# Shaping a minibinder for an Enterococcus adhesin domain

The target is an adhesin domain-containing protein from Enterococcus.

Target sequence: MKKKLIILAAVLATGGFFGYTGFAGMKTENQIDLSWELDDTKIEKIALIGAEQSIDVTVLETGSEHTRVVLSGKVSEDNEAYLKNTVAKDDSLEITLAELNQFRLMTTANGKEQLKLTVELGKDASYEVLEVNSVVGDVQATIQGSFDGEYHLETNEQGEVKAVPETKKTSKDQVRIDTMGDITVEK

Starting binder sequence: EKEKKPAYFYFRDKDGKIVAYLIVDGGDFSIDDIIKLLKELYSKTKDEDAKESILEKLKELEEKQ

Structure prediction before any mutation:
């Protein structure tokens, strides 16, 4: 009971308050530059979930021993709090910028900088799934030239898939992007 | 199953602005759990178009039970 009352008060205050006082609590003032290493060459999943701003995704092939994932840009204090719990496994990484399995009121990409997600694939490394979700904002992705899997791109009536590369679909690997804005995927 | 993917639920006002969202990922978060959260969200939402959007999703999910 008390736990739900605390959540309720925060939800109501967030919804009503941000409409009048502007950007407090949602301002992206905290600079981050975080990185994670994944030791396996066969990576099950790399995910960025629950962003509330536009995202630029770049996947590079390197000759490095390990795959390295870098997230950089400015985030809100709330979004940064969830980042602190991100832990890479040898074969997976899930970066979460929101609380899962709980609703959140009112969000906007307005006035927020684009976040940059860089995937530096190590030698002979590949991912089964690259997942990128931003609730609001646009997603621009530059995918490694060797990718020949599937693109699963979801947006809504206010967004558009502006570009997607041709693929031979010779692998079952997936690039999945979900947002309420525009999606552009290039190689 | 290791291949399950997040489910994204978005609720918007008449202008298309996000008034609420829910990301379901991981664990044993069932359709019943989602319905419970949406009923709570409905009771707390003031925008009439957003409330209608929530009701439409509730109706859809309840038909699957």
């Amino acid at each position: 009971m008390k736990k739900k009352l605390i959540i309720l008060a925060a939800v109501l205050a967030t919804g009503g308050f941000f409409g009048y006082t502007g950007f407090a609590g949602m301002k992206t003032e905290n600079q981050i530059d975080l990185s994670w290493e994944l030791d396996d060459t066969k990576i099950e999943k790399i995910a960025l979930i629950g962003a509330e701003q536009s995202i630029d995704v770049t996947v590079l092939e390197t000759g490095s021993e390990h795959t390295r994932v870098v997230l950089s840009g400015k985030v809100s204090e709330d979004n940064e709090a969830y980042l602190k719990n991100t832990v890479a496994k040898d074969d997976s990484l899930e970066i979460t910028l929101a609380e899962l399995n709980q609703f959140r009121l009112m969000t906007t990409a307005n006035g927020k900088e684009q976040l940059k997600l860089t995937v530096e694939l190590g030698k002979d490394a590949s991912y089964e799934v690259l997942e990128v979700n931003s609730v609001v904002g646009d997603v621009q992705a530059t995918i490694q030239g060797s990718f020949d899997g599937e693109y699963h791109l979801e947006t809504n009536e206010q967004g558009e898939v502006k570009a997607v590369p041709e693929t031979k679909k010779t692998s079952k690997d997936q690039v999945r992007i979900d947002t309420m804005g525009d999606i552009t995927v290039e190689k | 199953e290791k291949e399950k993917k997040p489910a994204y639920f978005y609720f918007r006002d008449k202008d298309g602005k996000i008034v609420a969202y829910l990301i379901v990922d991981g664990g044993d978060f069932s359709i019943d759990d989602i319905i419970k959260l949406l009923k709570e969200l409905y009771s707390k939402t003031k925008d009439e178009d957003a409330k209608e959007s929530i009701l439409e999703k509730l109706k859809e999910l309840e038909e699957k039970q």

Every structure and outcome here is a prediction, and none comes from measurement.

## The binder's strands and the patch around target Asp178

The first variant combines the binder mutations Tyr10Arg and Ile23Asn, and it scores far below the starting sequence. In the starting binder, Tyr10 hydrogen-bonds to target Asn133 and Asp178, while Ile23 rests against target Ile49 and Leu100. The variant cannot be placed reliably on the target, so there are no new contacts to explain the drop. The starting sequence remains the parent.

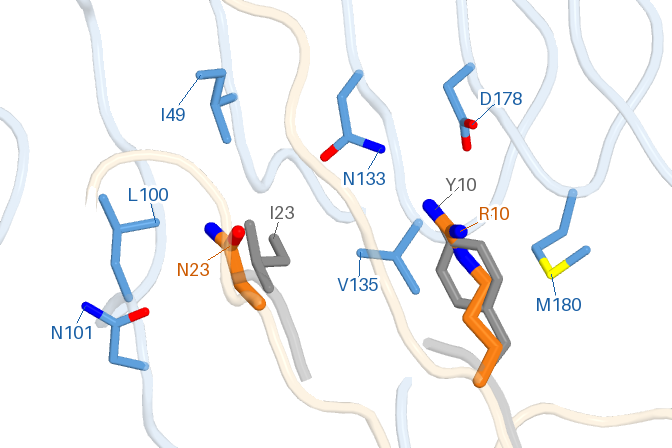
Tyr10Arg and Ile23Asn overlaid on the earlier pose, with old side chains gray, new ones orange, and target residues, including Ile49, Leu100 and Asp178, blue. Each close-up shows one of several predicted models, with close polar atoms joined by dashes; the text follows the consensus of the predictions, so the two can differ.

Pairing Tyr10Arg with Leu41Gly makes computed binding go up. Binder Arg10 forms a salt bridge with target Asp178, hydrogen-bonds to the backbone of target Ser134 and Val135, and lies along Val135, Thr179 and Met180. Arginine's long stem and charged tip seem well matched to this mixed surface. Binder Gly41 gives up most of leucine's contact with target Phe103, but the pose shifts and binder Ala20 and Ile54 meet that ring. Either mutation may contribute, and both enter the parent sequence.

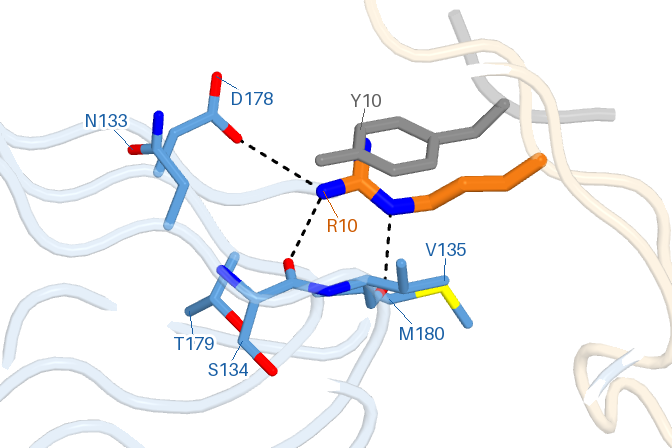
Tyr10Arg beside target Ser134, Val135, Asp178 and Met180.

Arg10Pro with Phe29Ala is disfavored by the calculation. Proline at binder position 10 keeps none of arginine's contacts, and its ring generally suits a strand poorly. Binder Ala29 only grazes target Asn101, which the phenylalanine leaned on. New contacts with target Gln102 apparently do not make up for these losses, and the parent sequence stays.

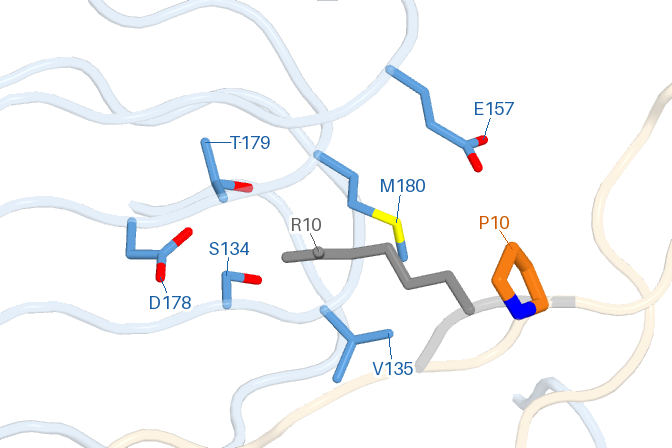
Arg10Pro near target Val135, Asp178 and Met180.

With Arg10Val and Ile18Val, computed binding goes down sharply. Binder Val10 still touches target Met180, but it cannot supply a salt bridge or side-chain hydrogen bonds. In the binder's loop, Val18 keeps target Met106 and Val136 while losing Met180 and a backbone hydrogen bond to Asn110. Both shorter side chains may share the blame, and neither is kept.

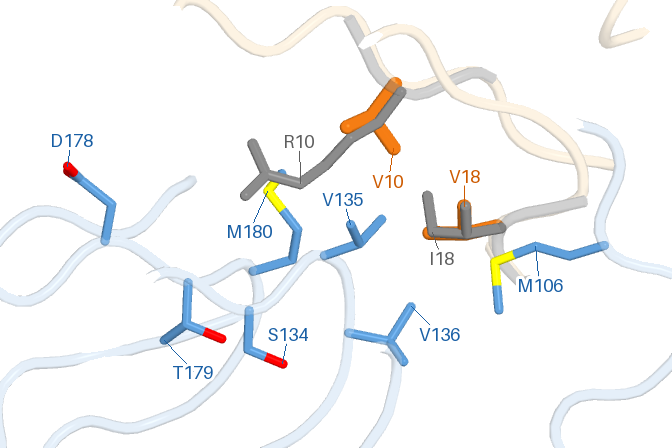
Arg10Val and Ile18Val with target Met106, Val136, Asp178 and Met180.

## Beside target Glu94 and Asn101

Asp25Lys together with Phe29Leu is predicted to boost binding. Binder Asp25, on the second strand, holds a negative charge close to target Glu94. Lysine removes that likely repulsion while preserving the contact with target Leu100 and the backbone hydrogen bond to Asn101. Binder Leu29 sits against target Asn101 as phenylalanine did, and binder Asp28 gains a hydrogen bond to the same residue. Charge relief is a plausible cause, though it is not tested alone. Both mutations are carried forward.

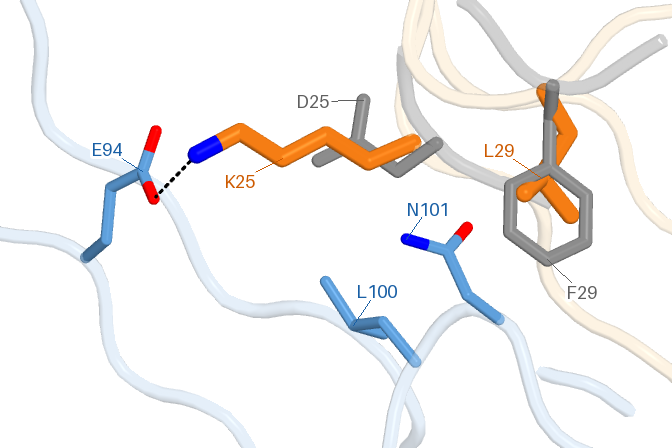
Asp25Lys and Phe29Leu beside target Glu94, Leu100 and Asn101.

## Across target Met180 and the Phe103 loop

The variant carrying Tyr8Phe and Arg10Asn scores far below the parent sequence. Without its hydroxyl, binder residue 8 loses a hydrogen bond to the backbone of target Gly50, and it now touches only Asn133. Binder Asn10, short and neutral, makes no lasting contact. The first strand has probably lost important polar anchors, and the variant is dropped.

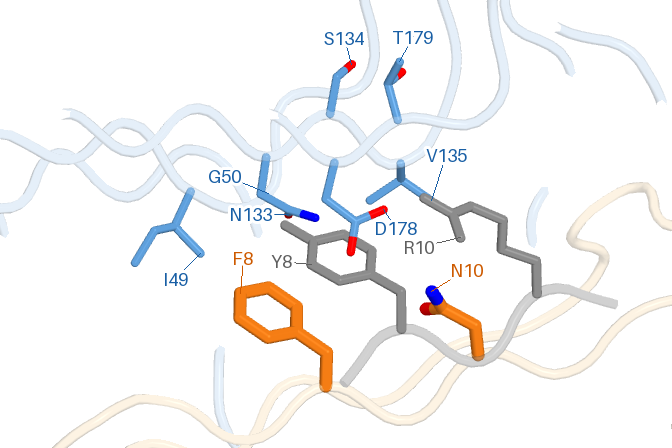
Tyr8Phe and Arg10Asn near target Gly50, Asn133 and Asp178.

Glu1Phe plus Ile18Glu is predicted to diminish binding greatly. Binder residue 1 has no stable contact in either form. Binder Glu18 lies against target Met106 and Met180 just as isoleucine did, which suggests a cost for placing a charge against oily methionines. Binder Tyr21 also loses its packing against target Glu52 and Ala98. The parent sequence is unchanged.

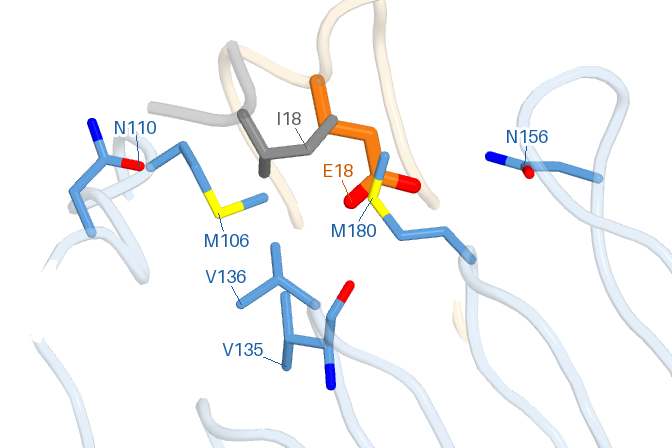
Ile18Glu with target Met106, Val136 and Met180.

The calculation strongly disfavors Arg10Leu combined with Leu22His. In the parent sequence, Arg10 pairs with target Asp178, and Leu22 lies along target Asn101 and Gln102. Leucine cannot reproduce that charge pairing, but the variant has no trustworthy pose, so the effect of each mutation is unclear. Neither is adopted.

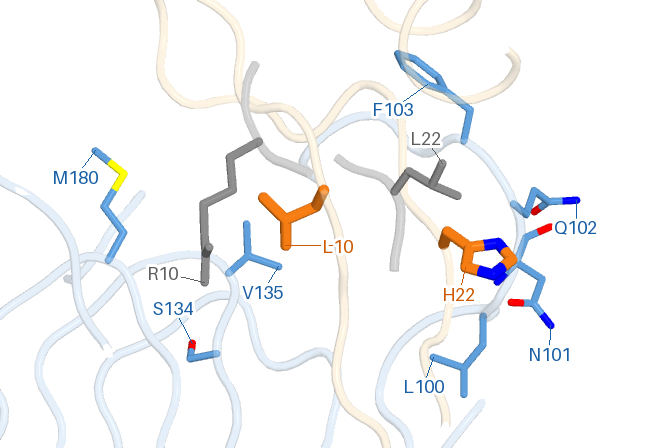
Arg10Leu and Leu22His overlaid on the earlier pose, near target Asn101, Gln102, Val135 and Met180.

When Arg10Leu comes with Ala20Tyr, computed binding again goes far down. The small Ala20 of the parent binder fits against target Phe103 and Leu105, where a tyrosine may be too bulky. That remains a guess, because the docking is uncertain and the arginine is removed at the same time. This pair is also set aside.

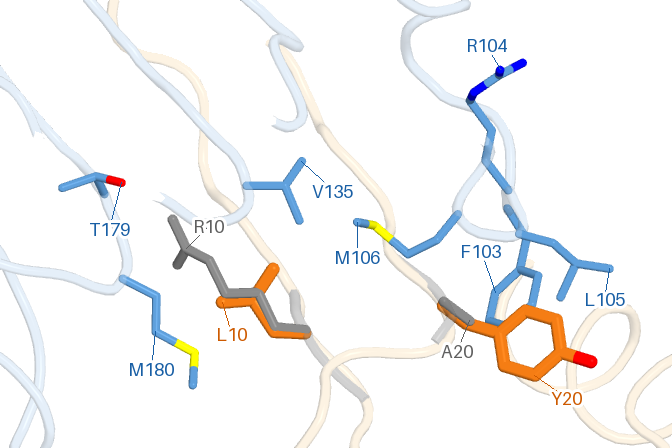
Arg10Leu and Ala20Tyr overlaid on the earlier pose, near target Phe103, Leu105, Val135 and Met180.

Arg10Phe with Val19Leu scores far below the parent sequence and is not kept. Binder Leu19 preserves the backbone hydrogen bond to target Met106, and binder Phe10 still covers target Val135 and Met180. Gone are arginine's salt bridge and hydrogen bonds, along with the contact between binder Arg12 and target Met180. The likely lesson is that nonpolar contact alone does not replace arginine here.

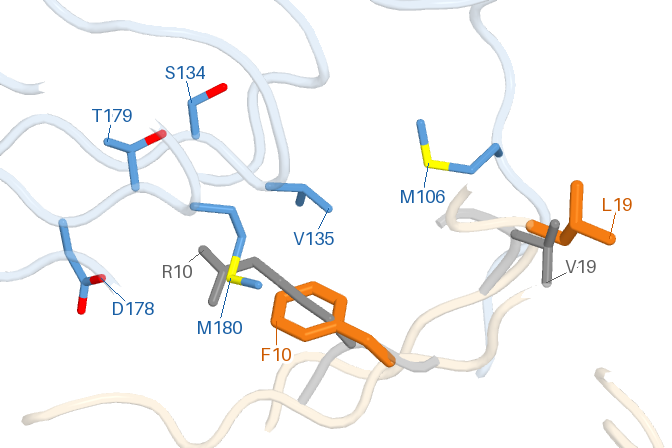
Arg10Phe and Val19Leu with target Met106, Val135, Asp178 and Met180.

Val19Leu and Tyr21Pro together are predicted to diminish binding by a wide margin. In the parent sequence, Tyr21 pairs its backbone with target Arg104, hydrogen-bonds to Glu52, and nestles among Ala98, Met106 and Val135. Proline lacks both the aromatic ring and the backbone NH used in strand pairing, so it could disrupt this edge. No reliable pose is available to confirm that, and the parent stands.

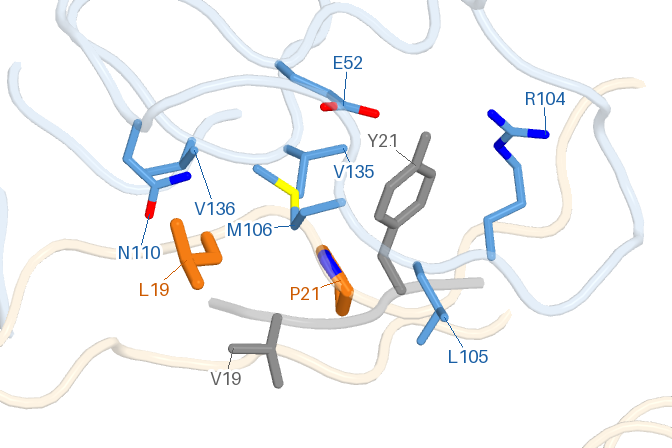
Val19Leu and Tyr21Pro overlaid on the earlier pose, near target Glu52, Arg104 and Met106.

Combining Arg10Leu with Leu37Gln sends computed binding steeply down. Gln37, on the binder's first helix, gains contact with target Gln102 and a hydrogen bond to the backbone of Phe103. Binder Leu10, however, touches only target Met180. Losing arginine's polar network appears to outweigh the additions, and both mutations are discarded.

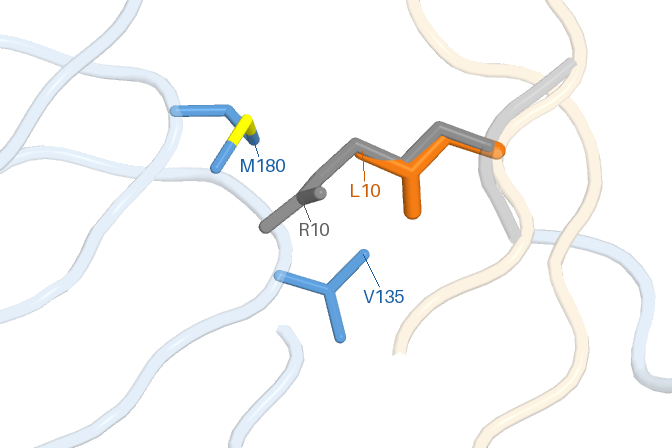
Arg10Leu beside target Val135 and Met180, with the old binder overlaid on the new pose.

## Around target Lys45, Glu94 and Leu100

Glu3Pro with Lys25Pro leaves computed binding about the same. Binder Pro3 removes a negative charge near target Glu94, while binder Pro25 keeps its contact with target Leu100 but loses the backbone hydrogen bond to Asn101. A gain and a loss may cancel, or both may be minor. The parent sequence is retained.

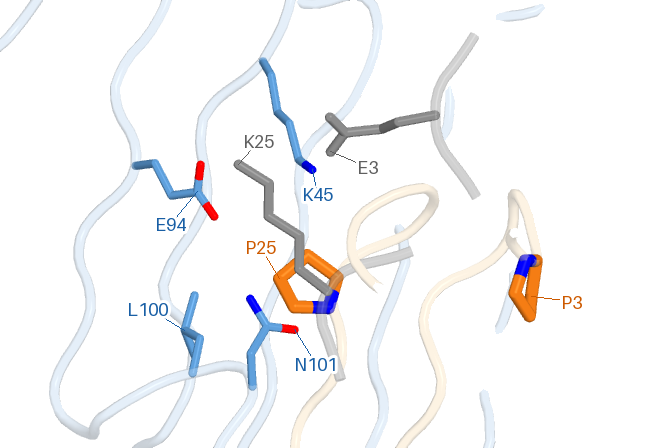
Glu3Pro and Lys25Pro near target Lys45, Glu94, Leu100 and Asn101.

The variant with Pro6Tyr and Leu58Ile scores above the parent sequence. On the binder's first strand, Pro6 only skims the target. Tyrosine reaches target Ile49, Glu94, Leu100 and Glu131, and hydrogen-bonds to Glu94. Nearby, binder Lys4 gains a backbone hydrogen bond to target Lys45. Position 58, on the binder's second helix, has no persistent contact before or after, so the added ring is the likelier cause, although the two are not separated. Both join the parent sequence.

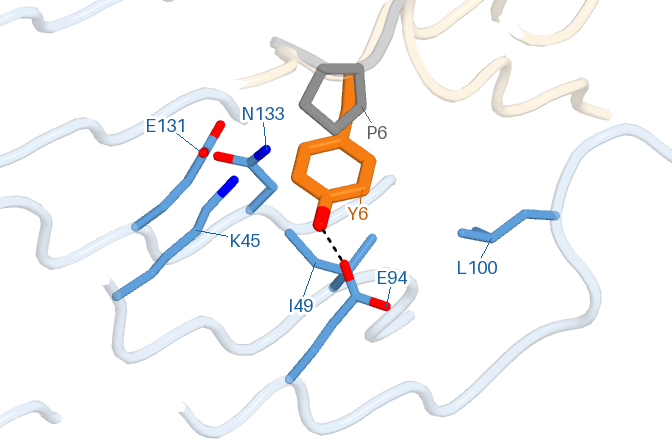
Pro6Tyr among target Ile49, Glu94, Leu100 and Glu131, with the old binder overlaid on the new pose.

Lys25His plus Asp28Asn is disfavored by the calculation. In the current parent sequence, Lys25 forms a salt bridge with target Glu94, which the shorter, mostly neutral histidine does not make. Binder Asn28 also loses the hydrogen bond that aspartate made to target Asn101. Either loss could account for the result, and neither mutation is kept.

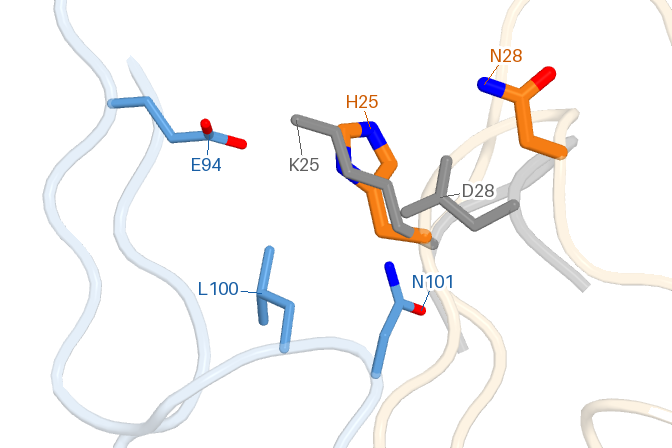
Lys25His and Asp28Asn beside target Glu94, Leu100 and Asn101.

With Lys25Asn and Asp33Glu, computed binding goes down. Binder Asn25 holds on to target Leu100 and Asn101 but lacks the salt bridge to Glu94, and binder Lys4 and Lys5 lose contacts with target Lys45 and Arg176, respectively. Binder residue 33 does not engage the target in either form. This again suggests that the lysine's charge is useful in this parent sequence, which stays as it is.

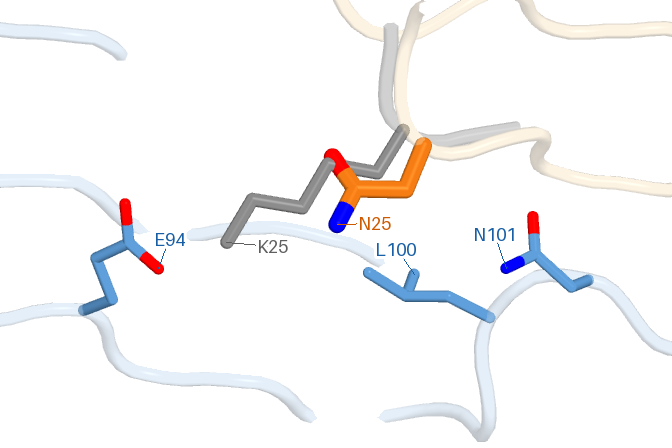
Lys25Asn with target Glu94, Leu100 and Asn101.

Ile23Asn paired with Gly26Leu is favored by the calculation, and both are kept. Binder Asn23 maintains the backbone pairing with target Asn101 but gives up contact with Leu100, and binder Leu26 finds no steady partner. Elsewhere, binder Lys5 leaves target Arg176 for a salt bridge with Glu44, and binder Tyr6 gains a hydrogen bond to target Lys45. That rearrangement may help, but the mutated residues' own contacts do not explain the gain. The binder now carries both Arg10 and Asn23, the pair that fared so poorly at the start, so their effect evidently depends on the surrounding sequence.

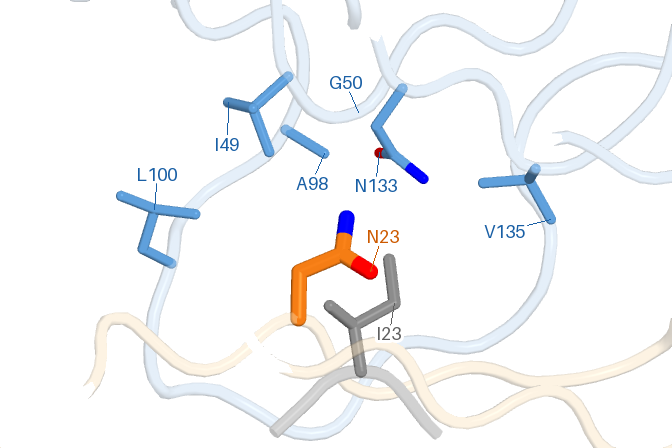
Ile23Asn near target Ile49, Ala98 and Leu100.

## What the target wants from a binder

The best design is this last variant, which scores far above the start and has a confidently predicted interface. It carries Pro6Tyr, Tyr10Arg, Ile23Asn, Asp25Lys, Gly26Leu, Phe29Leu, Leu41Gly and Leu58Ile.

Final binder sequence: EKEKKYAYFRFRDKDGKIVAYLNVKLGDLSIDDIIKLLKEGYSKTKDEDAKESILEKIKELEEKQ

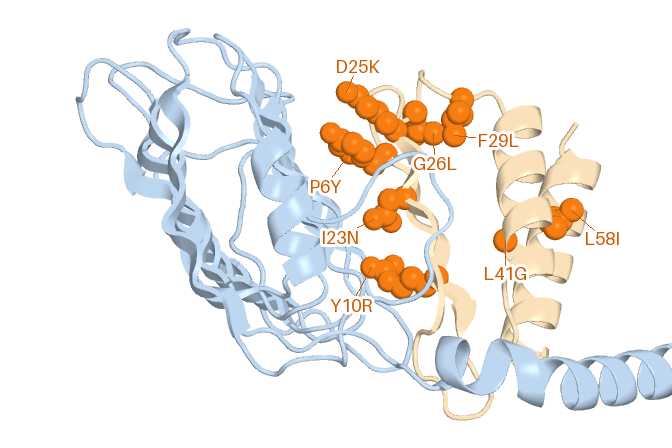
The final complex, with the target pale blue, the binder pale orange, and side chains that differ from the start as orange spheres.

On the binder's first strand, the predictions favor arginine at position 10, reaching target Asp178 and the backbone of Ser134 and Val135. Every variant that replaces it scores lower, though each also carries another mutation. They also favor tyrosines at binder positions 6 and 8, which offer rings for packing and hydroxyls for hydrogen bonds.

Along the second strand, the favored designs pair the backbones of binder residues 19, 21 and 23 with target Met106, Arg104 and Asn101. They keep a small side chain at binder position 20, tyrosine at 21, leucine at 22, and lysine at 25 facing target Glu94. In the flanking binder loops, they keep isoleucine at 18 and aspartate at 28.

As far as paired mutations can show, the predictions argue against short or purely nonpolar residues at binder position 10, negative charge at 18 or 25, bulk at 20, and proline at 10 or 21.